Our target is the Tir chaperone protein (CesT) from Alcaligenes xylosoxydans xylosoxydans.

Target sequence: MDIATLMRDFRDATQVSFDFEPGGQVALEFADGVEVALQHDIELDLLYVYRKVGKMPDDPATRYLLLERLFLANGFDPATRAGAIAYDADAHDVLLVGKLPVRWATPESLGELISNVLRDAADIAPTLSAIRFAAVDAASAPTPDAGASGGPAGGLTYA

Starting minibinder sequence: RSSAALFAAFLGNPGAEMVLDEDGILYVRIRDPDGGPDETLRLRITPRKVPDPNPNRAQYVIDVEEIP

Predicted structure:
């Protein structure tokens, strides 16, 4: 199986007509603002299916807590049954990433992977949000003026 | 039910019976993994390619409508 044949067979089986170049990417966007992406690694002949689940926080204590929770989830959490939680350091994004060797892929296995990434990312996102809210409370309710530079709220002083 | 959730339910059922009628509506039977009753969805799925400034990336908006 090669990527062009896989995508043709997928379109025939599902009647969902999207495509992309070998070695390239495609993004699928839904009305609810959800995106899922497919990326072909031509060297390894792997198809990645991935979706953003949240942002990596900048605060080191929050990041540490989140990384521990995400690492635990990568083991045996049902939300990582089809993929792994990963980090895109350039975008500061936490992702759920599935991998599919094109050699063994079928329209059915591709569809199942896309479905699982969409579904499982939705299960992870509330956990990420809860950790971020807990970390904000622990860091104290009064926010310093760090976010006030250039803001419309009229930050007063930097000292 | 959101568009992404309907799309996931559609794709997550390999071997589901899918019938496209003359109006472009897909009838998809979703099997319960625990042996409960099947669910039948009536969907219209319309992918539309949209411009992307990156030449190595394609972008599609996937409109998923559940038909009552």
């Amino acid at each position: 199986m090669d990527i062009a044949t896989l995508m043709r067979d997928f379109r025939d089986a599902t009647q969902v007509s999207f495509d992309f170049e070998p070695g390239g990417q495609v993004a699928l966007e839904f009305a609810d603002g959800v995106e899922v992406a497919l990326q072909h690694d031509i060297e390894l002949d792997l198809l990645y299916v991935y979706r953003k689940v949240g942002k990596m926080p900048d605060d080191p204590a929050t990041r540490y807590l989140l990384l521990e929770r995400l690492f635990l989830a990568n083991g045996f959490d049902p939300a990582t049954r089809a993929g792994a939680i990963a980090y895109d350091a350039d975008a500061h994004d936490v992702l759920l990433v599935g991998k599919l060797p094109v050699r063994w892929a079928t329209p059915e296995s591709l569809g199942e992977l896309i479905s699982n990434v969409l579904r499982d990312a939705a299960d992870i996102a509330p956990t990420l949000s809860a950790i971020r809210f807990a970390a904000v409370d622990a860091a104290s309710a009064p926010t310093p003026d760090a976010g006030a530079s250039g803001g419309p709220a009229g930050g007063l002083t930097y000292a | 039910r959101s568009s992404a959730a309907l799309f996931a339910a559609f794709l997550g059922n390999p071997g589901a019976e899918m019938v496209l009628d003359e109006d472009g509506i897909l009838y998809v039977r979703i099997r319960d993994p625990d042996g409960g009753p099947d669910e039948t969805l009536r969907l219209r799925i319309t992918p539309r390619k949209v411009p992307d400034p990156n030449p190595n990336r394609a972008q599609y908006v996937i409109d998923v409508e559940e038909i009552p």

Every structure and outcome here is a computational prediction, and none has been tested by experiment.

With R57L+Y60L in the binder, the complex was predicted to be less stable than with the starting design, our first reference. Both mutations sat on the binder's fourth strand, which paired with a target strand. Leucine at 57 still touched the target's Q25. Leucine at 60 kept the pairing and reached the target's F18 and L28, but lost tyrosine's contact with V26 and its hydrogen bond to the D19 backbone. A shorter side chain without a hydroxyl probably filled this site less well.

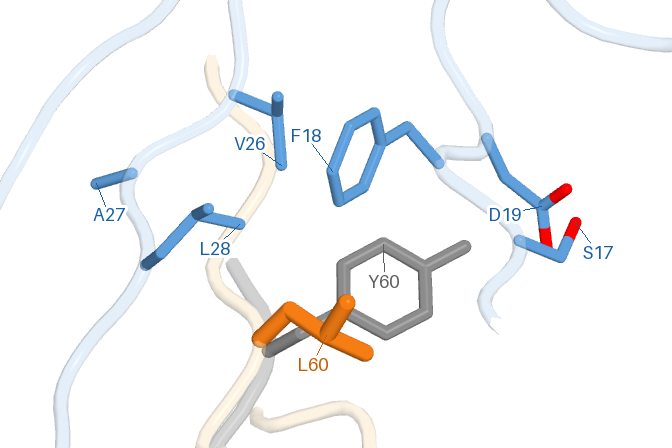
Y60L is shown near target F18, D19, V26 and L28, with the old side chain gray, the new one orange and target residues blue. Dashes in these pictures mark polar contacts in a single prediction; the text counts only contacts that most of the models share.

Once P47I+Q59W was made, the binder was predicted to grip the target more tightly. On the third strand, isoleucine at 47 met the target's F18, where proline had touched V16 and S17. Tryptophan at 59 kept a hydrogen bond to the target's E29 and also laid its ring against A27 and E29, while the strand pairing extended to target A31. Either mutation could have helped, and we carried both forward as the reference.

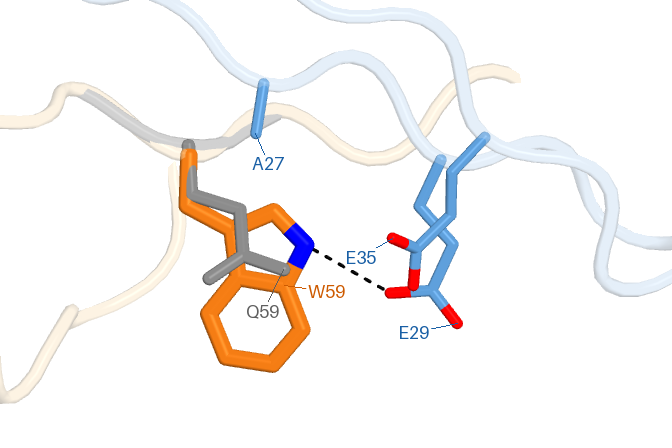
Q59W is shown with target A27, E29 and E35.

For R57M+I62D, we expected binding to be far weaker than the reference's. The model could not place this binder reliably, so we had only the old contacts to go on. Binder R57 had rested against the target's Q25 and A27, and I62 against L28 and F30. Burying a charged aspartate among those last two hydrophobic residues would be costly, which made it the likelier culprit.

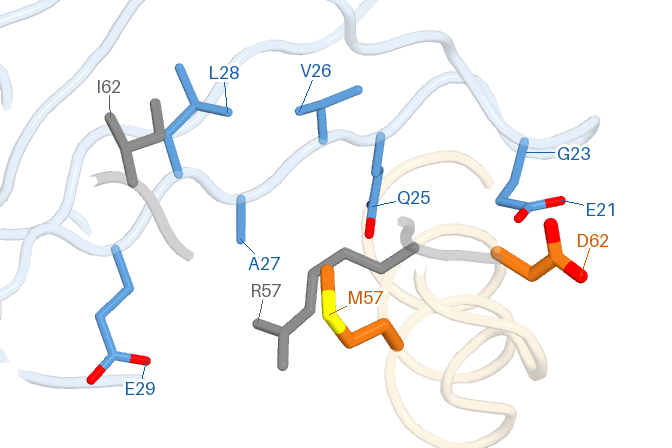
R57M+I62D is laid onto the earlier design's pose, beside target Q25, A27, L28 and E29.

Next came M18F+I62T, and predicted affinity fell sharply. On the first strand, methionine at 18 had only grazed the target's A13, whereas phenylalanine reached A13, T14 and Q15. Threonine at 62 kept its backbone bonds and touched the target's F30, but lost L28. As with aspartate, a polar residue at 62 seemed a poor match for this greasy patch, though the phenylalanine may have contributed.

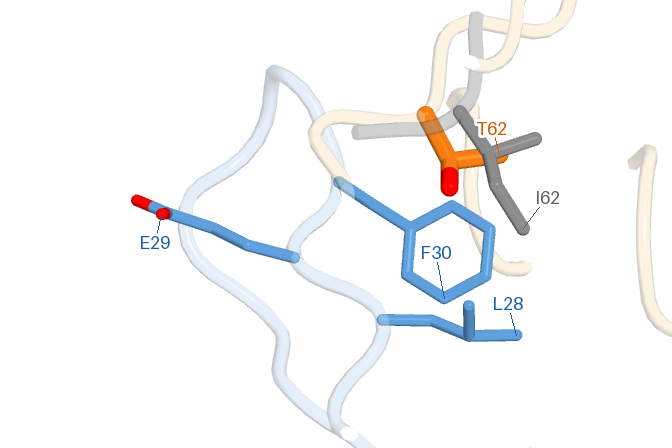
I62T is shown with target L28, E29 and F30.

The R57K+D63I variant, set against the reference, was modelled as a weaker binder. Lysine preserved the charge at 57 and the contact with the target's Q25, but no longer reached A27. Isoleucine at 63 touched the target's A31, just as aspartate had. Arginine's longer reach and flat tip may have mattered, although so small a change in contacts explained little.

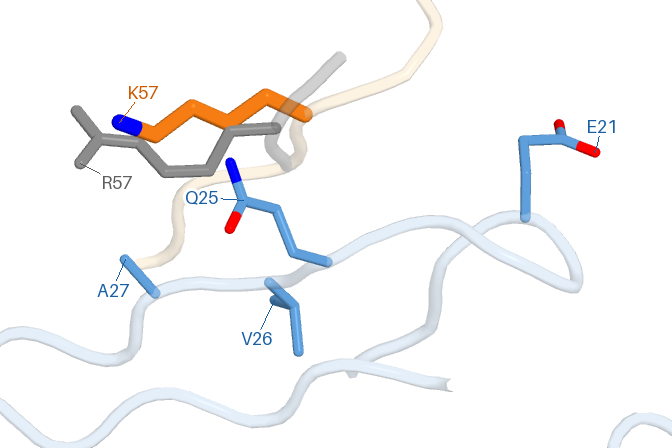
R57K is shown with target E21, Q25, V26 and A27.

S2K+Y60R rendered the binder far less potent at binding in the prediction, and no dependable pose emerged. Serine at 2, near the binder's N-terminus, had hydrogen-bonded to the target's D32, an acid that lysine might in principle suit. Arginine at 60, however, brought a charge to where a ring had nestled among the target's F18, V26 and L28. That mismatch was the more plausible cause.

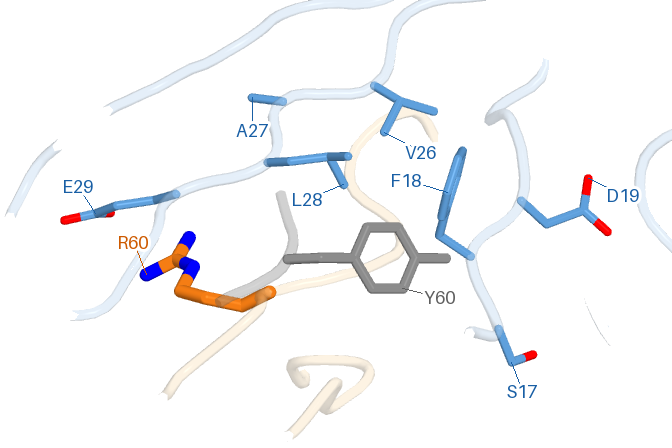
Y60R is laid onto the earlier design's pose, among target F18, D19, V26 and L28.

When the binder acquired L11M+Y60E, the computed complex was much less stable, again without a trustworthy pose. Leucine at 11, on the binder's helix, had fitted against the target's F10, G111 and I114, and methionine at least kept that position hydrophobic. Glutamate took the ring away from 60 and offered a negative charge instead. Taken with the previous variant, this suggested that the site disliked charge of either sign.

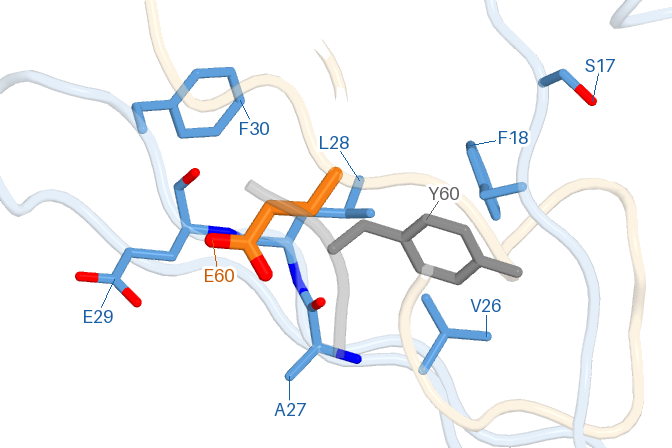
Y60E is laid onto the earlier design's pose, among target F18, V26 and L28.

With G12K+M18I in place, the modelled grip was tighter than the reference's. Glycine at 12 had hardly met the target's S115. Lysine leaned on it and hydrogen-bonded to N116, despite coming near the positive R119. Isoleucine at 18 engaged the target's T14 and Q15, while binder F10 gained target V16 and binder L26 gained Q15. Replacing a helical glycine and putting a branched residue in a strand were both plausible benefits. This pair joined the reference.

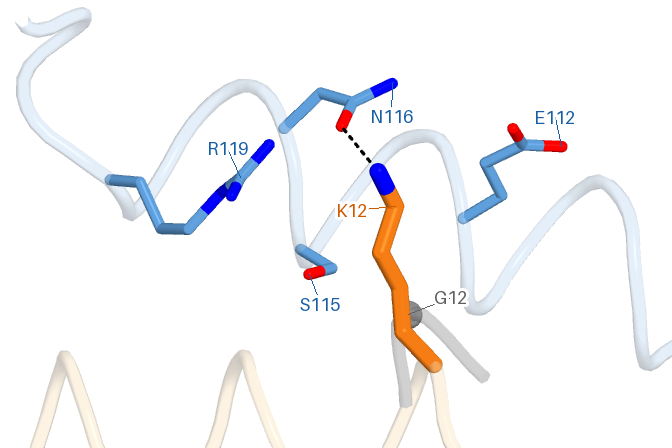
G12K is shown with target E112, S115, N116 and R119.

For A4R+A8I, we expected much weaker binding. Both alanines were on the helix face that met the target. Arginine at 4 kept the target's F30 and V34, reached L118 and formed a salt bridge with D32, but it also approached the positive R51, and binder S2 lost hold of D32. Isoleucine at 8 kept alanine's neighbors but lost the backbone hydrogen bond to target S115. The helix probably needed small residues here to sit close.

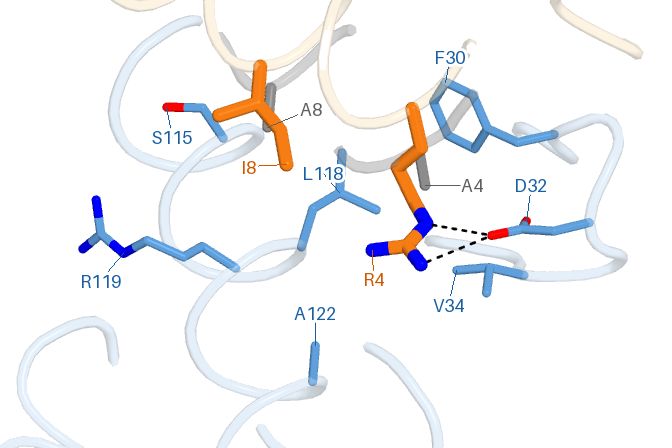
A4R+A8I is shown with target F30, D32, V34, S115, L118 and R119.

We then had K12M+Y60T, whose predicted affinity dropped far below the reference's. Methionine at 12 gave up the bond to the target's N116 and lay against E112 and S115. Threonine at 60 kept only the strand pairing, losing F18, V26, L28 and the bond to D19 on the target. Backbone pairing alone apparently could not make up for an emptied hydrophobic site, even with a new salt bridge from binder K49 to target D19.

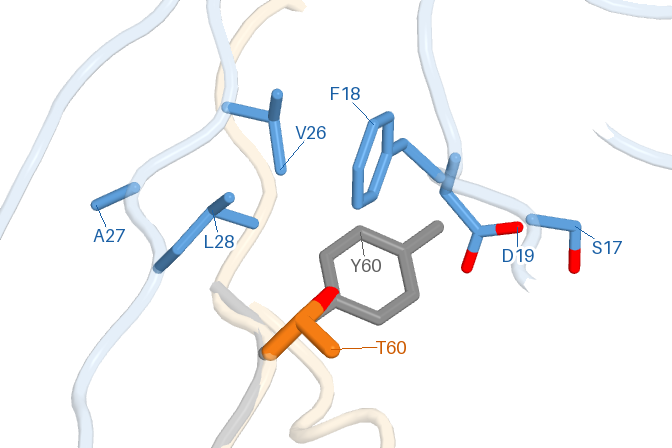
Y60T is shown with target F18, D19, V26 and L28.

Compared with the reference, I18S+P55N was a far weaker binder in the model. Serine at 18 lost isoleucine's hold on the target's T14 and Q15, and the contacts that binder F10 and L26 had gained alongside isoleucine vanished too. Proline at 55, in a loop, had only brushed the target's E21, and asparagine found no lasting partner. Lost packing around 18 was the visible explanation, though removing proline might also have loosened the loop.

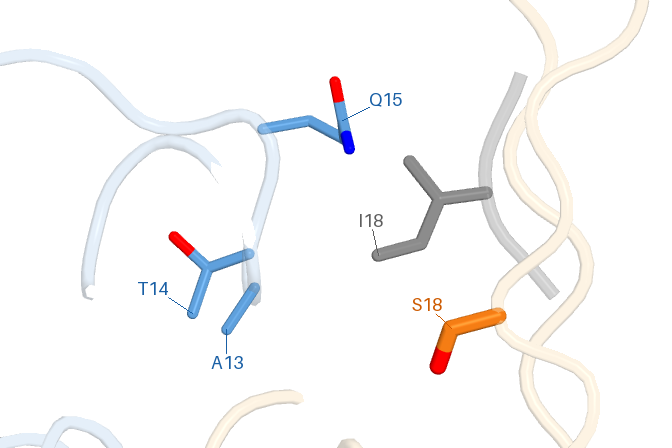
I18S is shown with target A13, T14 and Q15.

K12L+W59F left the binder's predicted potency about where it was. Leucine at 12 lost the bond to the target's N116, escaped the like charge of R119, and touched E112 and S115. Phenylalanine at 59 covered the target's A27 and E29 without tryptophan's hydrogen bond. Either those hydrogen bonds were dispensable or gains and losses cancelled. We kept the existing reference.

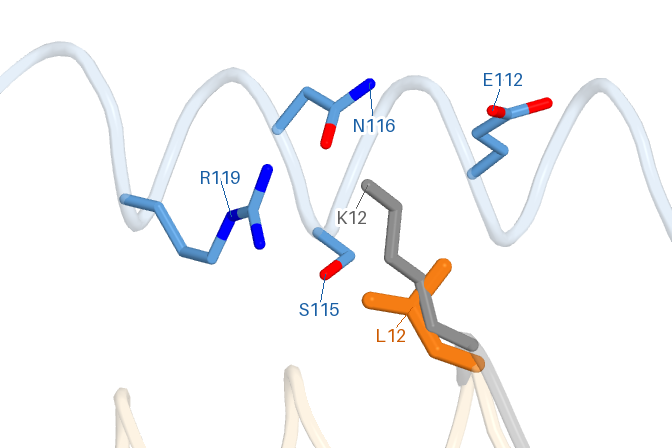
K12L is shown with target E112, S115, N116 and R119.

Given A58P+W59R, the complex was predicted to be less stable. Alanine at 58 had made backbone hydrogen bonds with the target's Q25 and A27. Proline has no amide hydrogen to donate, and the bond to Q25 disappeared, as did a contact with E21. Arginine at 59 touched the target's A27 and formed salt bridges with E29 and E35. Those looked favorable, so the frayed strand pairing was the likelier problem.

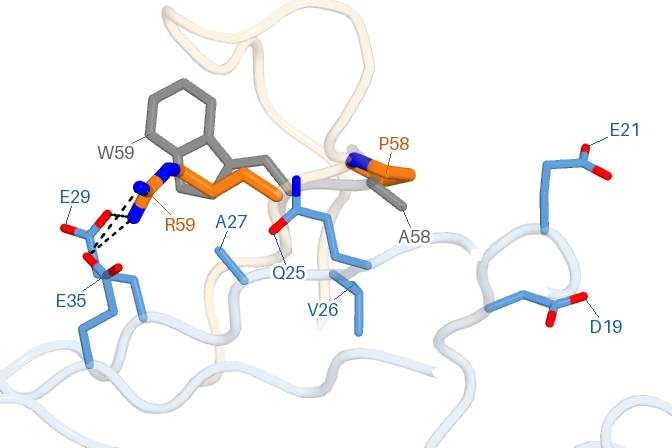
A58P+W59R is shown with target E21, Q25, A27, E29 and E35.

Once F7N+L11F was made, the predicted grip was far looser, and the binder had no reliable placement. Phenylalanine at 7 had lain against the target's V16 and F30, and asparagine was small and polar for that job. At 11, a rigid ring may have been too bulky for leucine's niche by target F10, G111 and I114. We could not tell which mattered more.

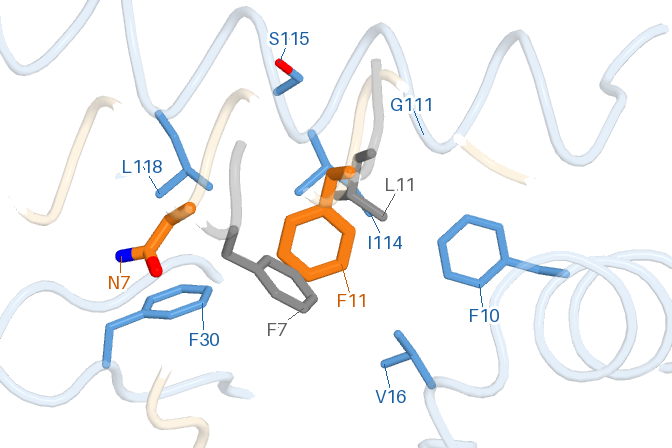
F7N+L11F is shown with target F10, V16, F30, G111 and I114.

For F7Y+R57Q, the expectation was weaker binding than the reference's. Tyrosine at 7 still met the target's V16 and F30, but carried a hydroxyl into hydrophobic surroundings with no evident partner. Glutamine at 57, like lysine before it, kept the target's Q25 and lost A27. Either could have accounted for the decline.

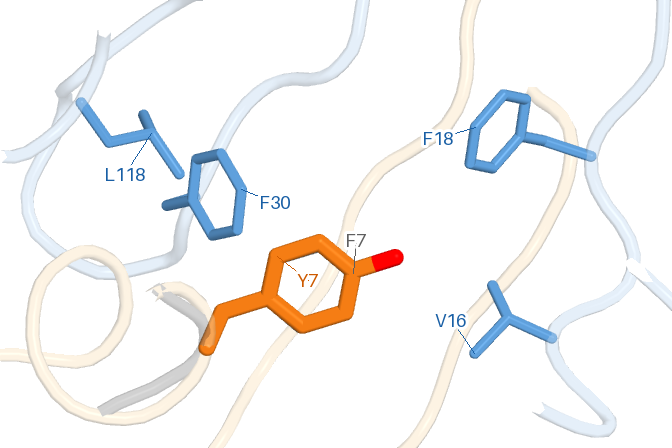
F7Y is shown with target V16, F18, F30 and L118.

Then came K49F+Y60F, with a decrease in computed affinity. On the third strand, lysine at 49 had formed a salt bridge with the target's E21, and phenylalanine made no steady contact in its place. Phenylalanine at 60 preserved the contacts with target F18, V26 and L28 but could not hydrogen-bond to the D19 backbone. The ring seemed to do much of tyrosine's work, while one or both of the lost polar interactions probably added to it.

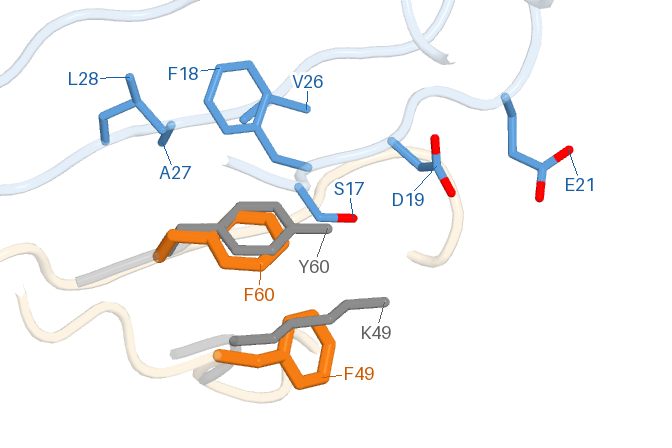
K49F+Y60F is shown with target F18, D19, E21, V26 and L28.

The K12A+W59R variant, set against the reference, was predicted to be a stronger binder. Alanine at 12 only skimmed the target's S115, giving up the bond to N116 but removing the charge near R119. Arginine at 59 again touched the target's A27 and bridged E29 and E35, this time with binder A58 intact. That supported blaming proline for the earlier loss, though alanine at 12 might share the credit here. Both mutations entered the reference.

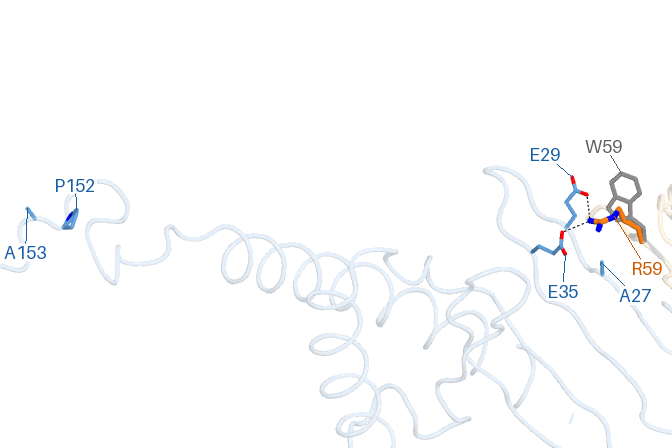
W59R is shown with target A27, E29 and E35.

A4K+R57Y made the binder much less potent in the prediction. Lysine at 4 kept the target's F30 and V34 but, like arginine earlier, brought a positive charge near R51. Tyrosine at 57 touched only the target's Q25, where arginine had spanned Q25, V26 and A27. Repulsion at 4 and poorer coverage at 57 were both plausible causes.

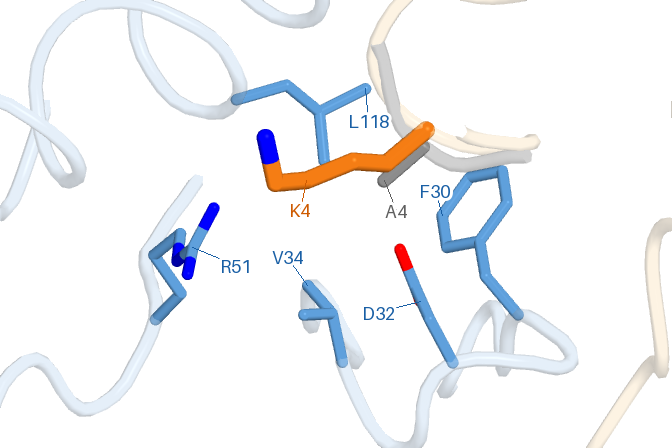
A4K is shown with target F30, D32, V34, R51 and L118.

The best design was therefore the reference reached with K12A+W59R. It differed from the start by G12A+M18I+P47I+Q59R and was predicted to bind far better, with a confidently modelled interface.

Final sequence: RSSAALFAAFLANPGAEIVLDEDGILYVRIRDPDGGPDETLRLRITIRKVPDPNPNRARYVIDVEEIP

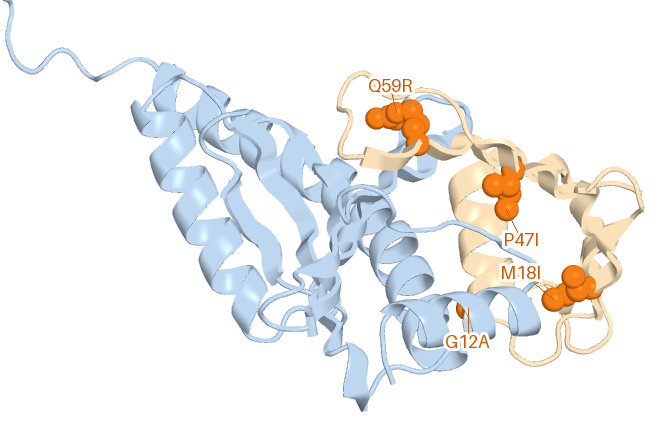
The whole final complex is shown with the target pale blue, the binder pale orange and side chains that differ from the start as orange spheres.

So what did this target want? Mutations always came in pairs, so any single preference is an inference. The predictions favored a binder strand, through A58, Y60 and I62, that paired without interruption along the target's Q25 to E29. They favored tyrosine at 60, with its ring among target F18, V26 and L28 and a hydrogen bond to D19, and a hydrophobic isoleucine at 62 against L28 and F30. Arginine suited 57, lying along target Q25 to A27, and also 59, facing the acidic E29 and E35.

On the binder's helix, the predictions favored small alanines at 4 and 8, with F7 against target V16 and F30, and L11 against target F10, G111 and I114. Position 12 appeared tolerant. Isoleucines at 18 and 47 supplied hydrophobic contact along the target's T14 to V16. They argued against charged or small polar residues at 60 and 62, polar groups at 7, serine at 18, proline in the paired strand, and long positive side chains at 4, close to the target's R51.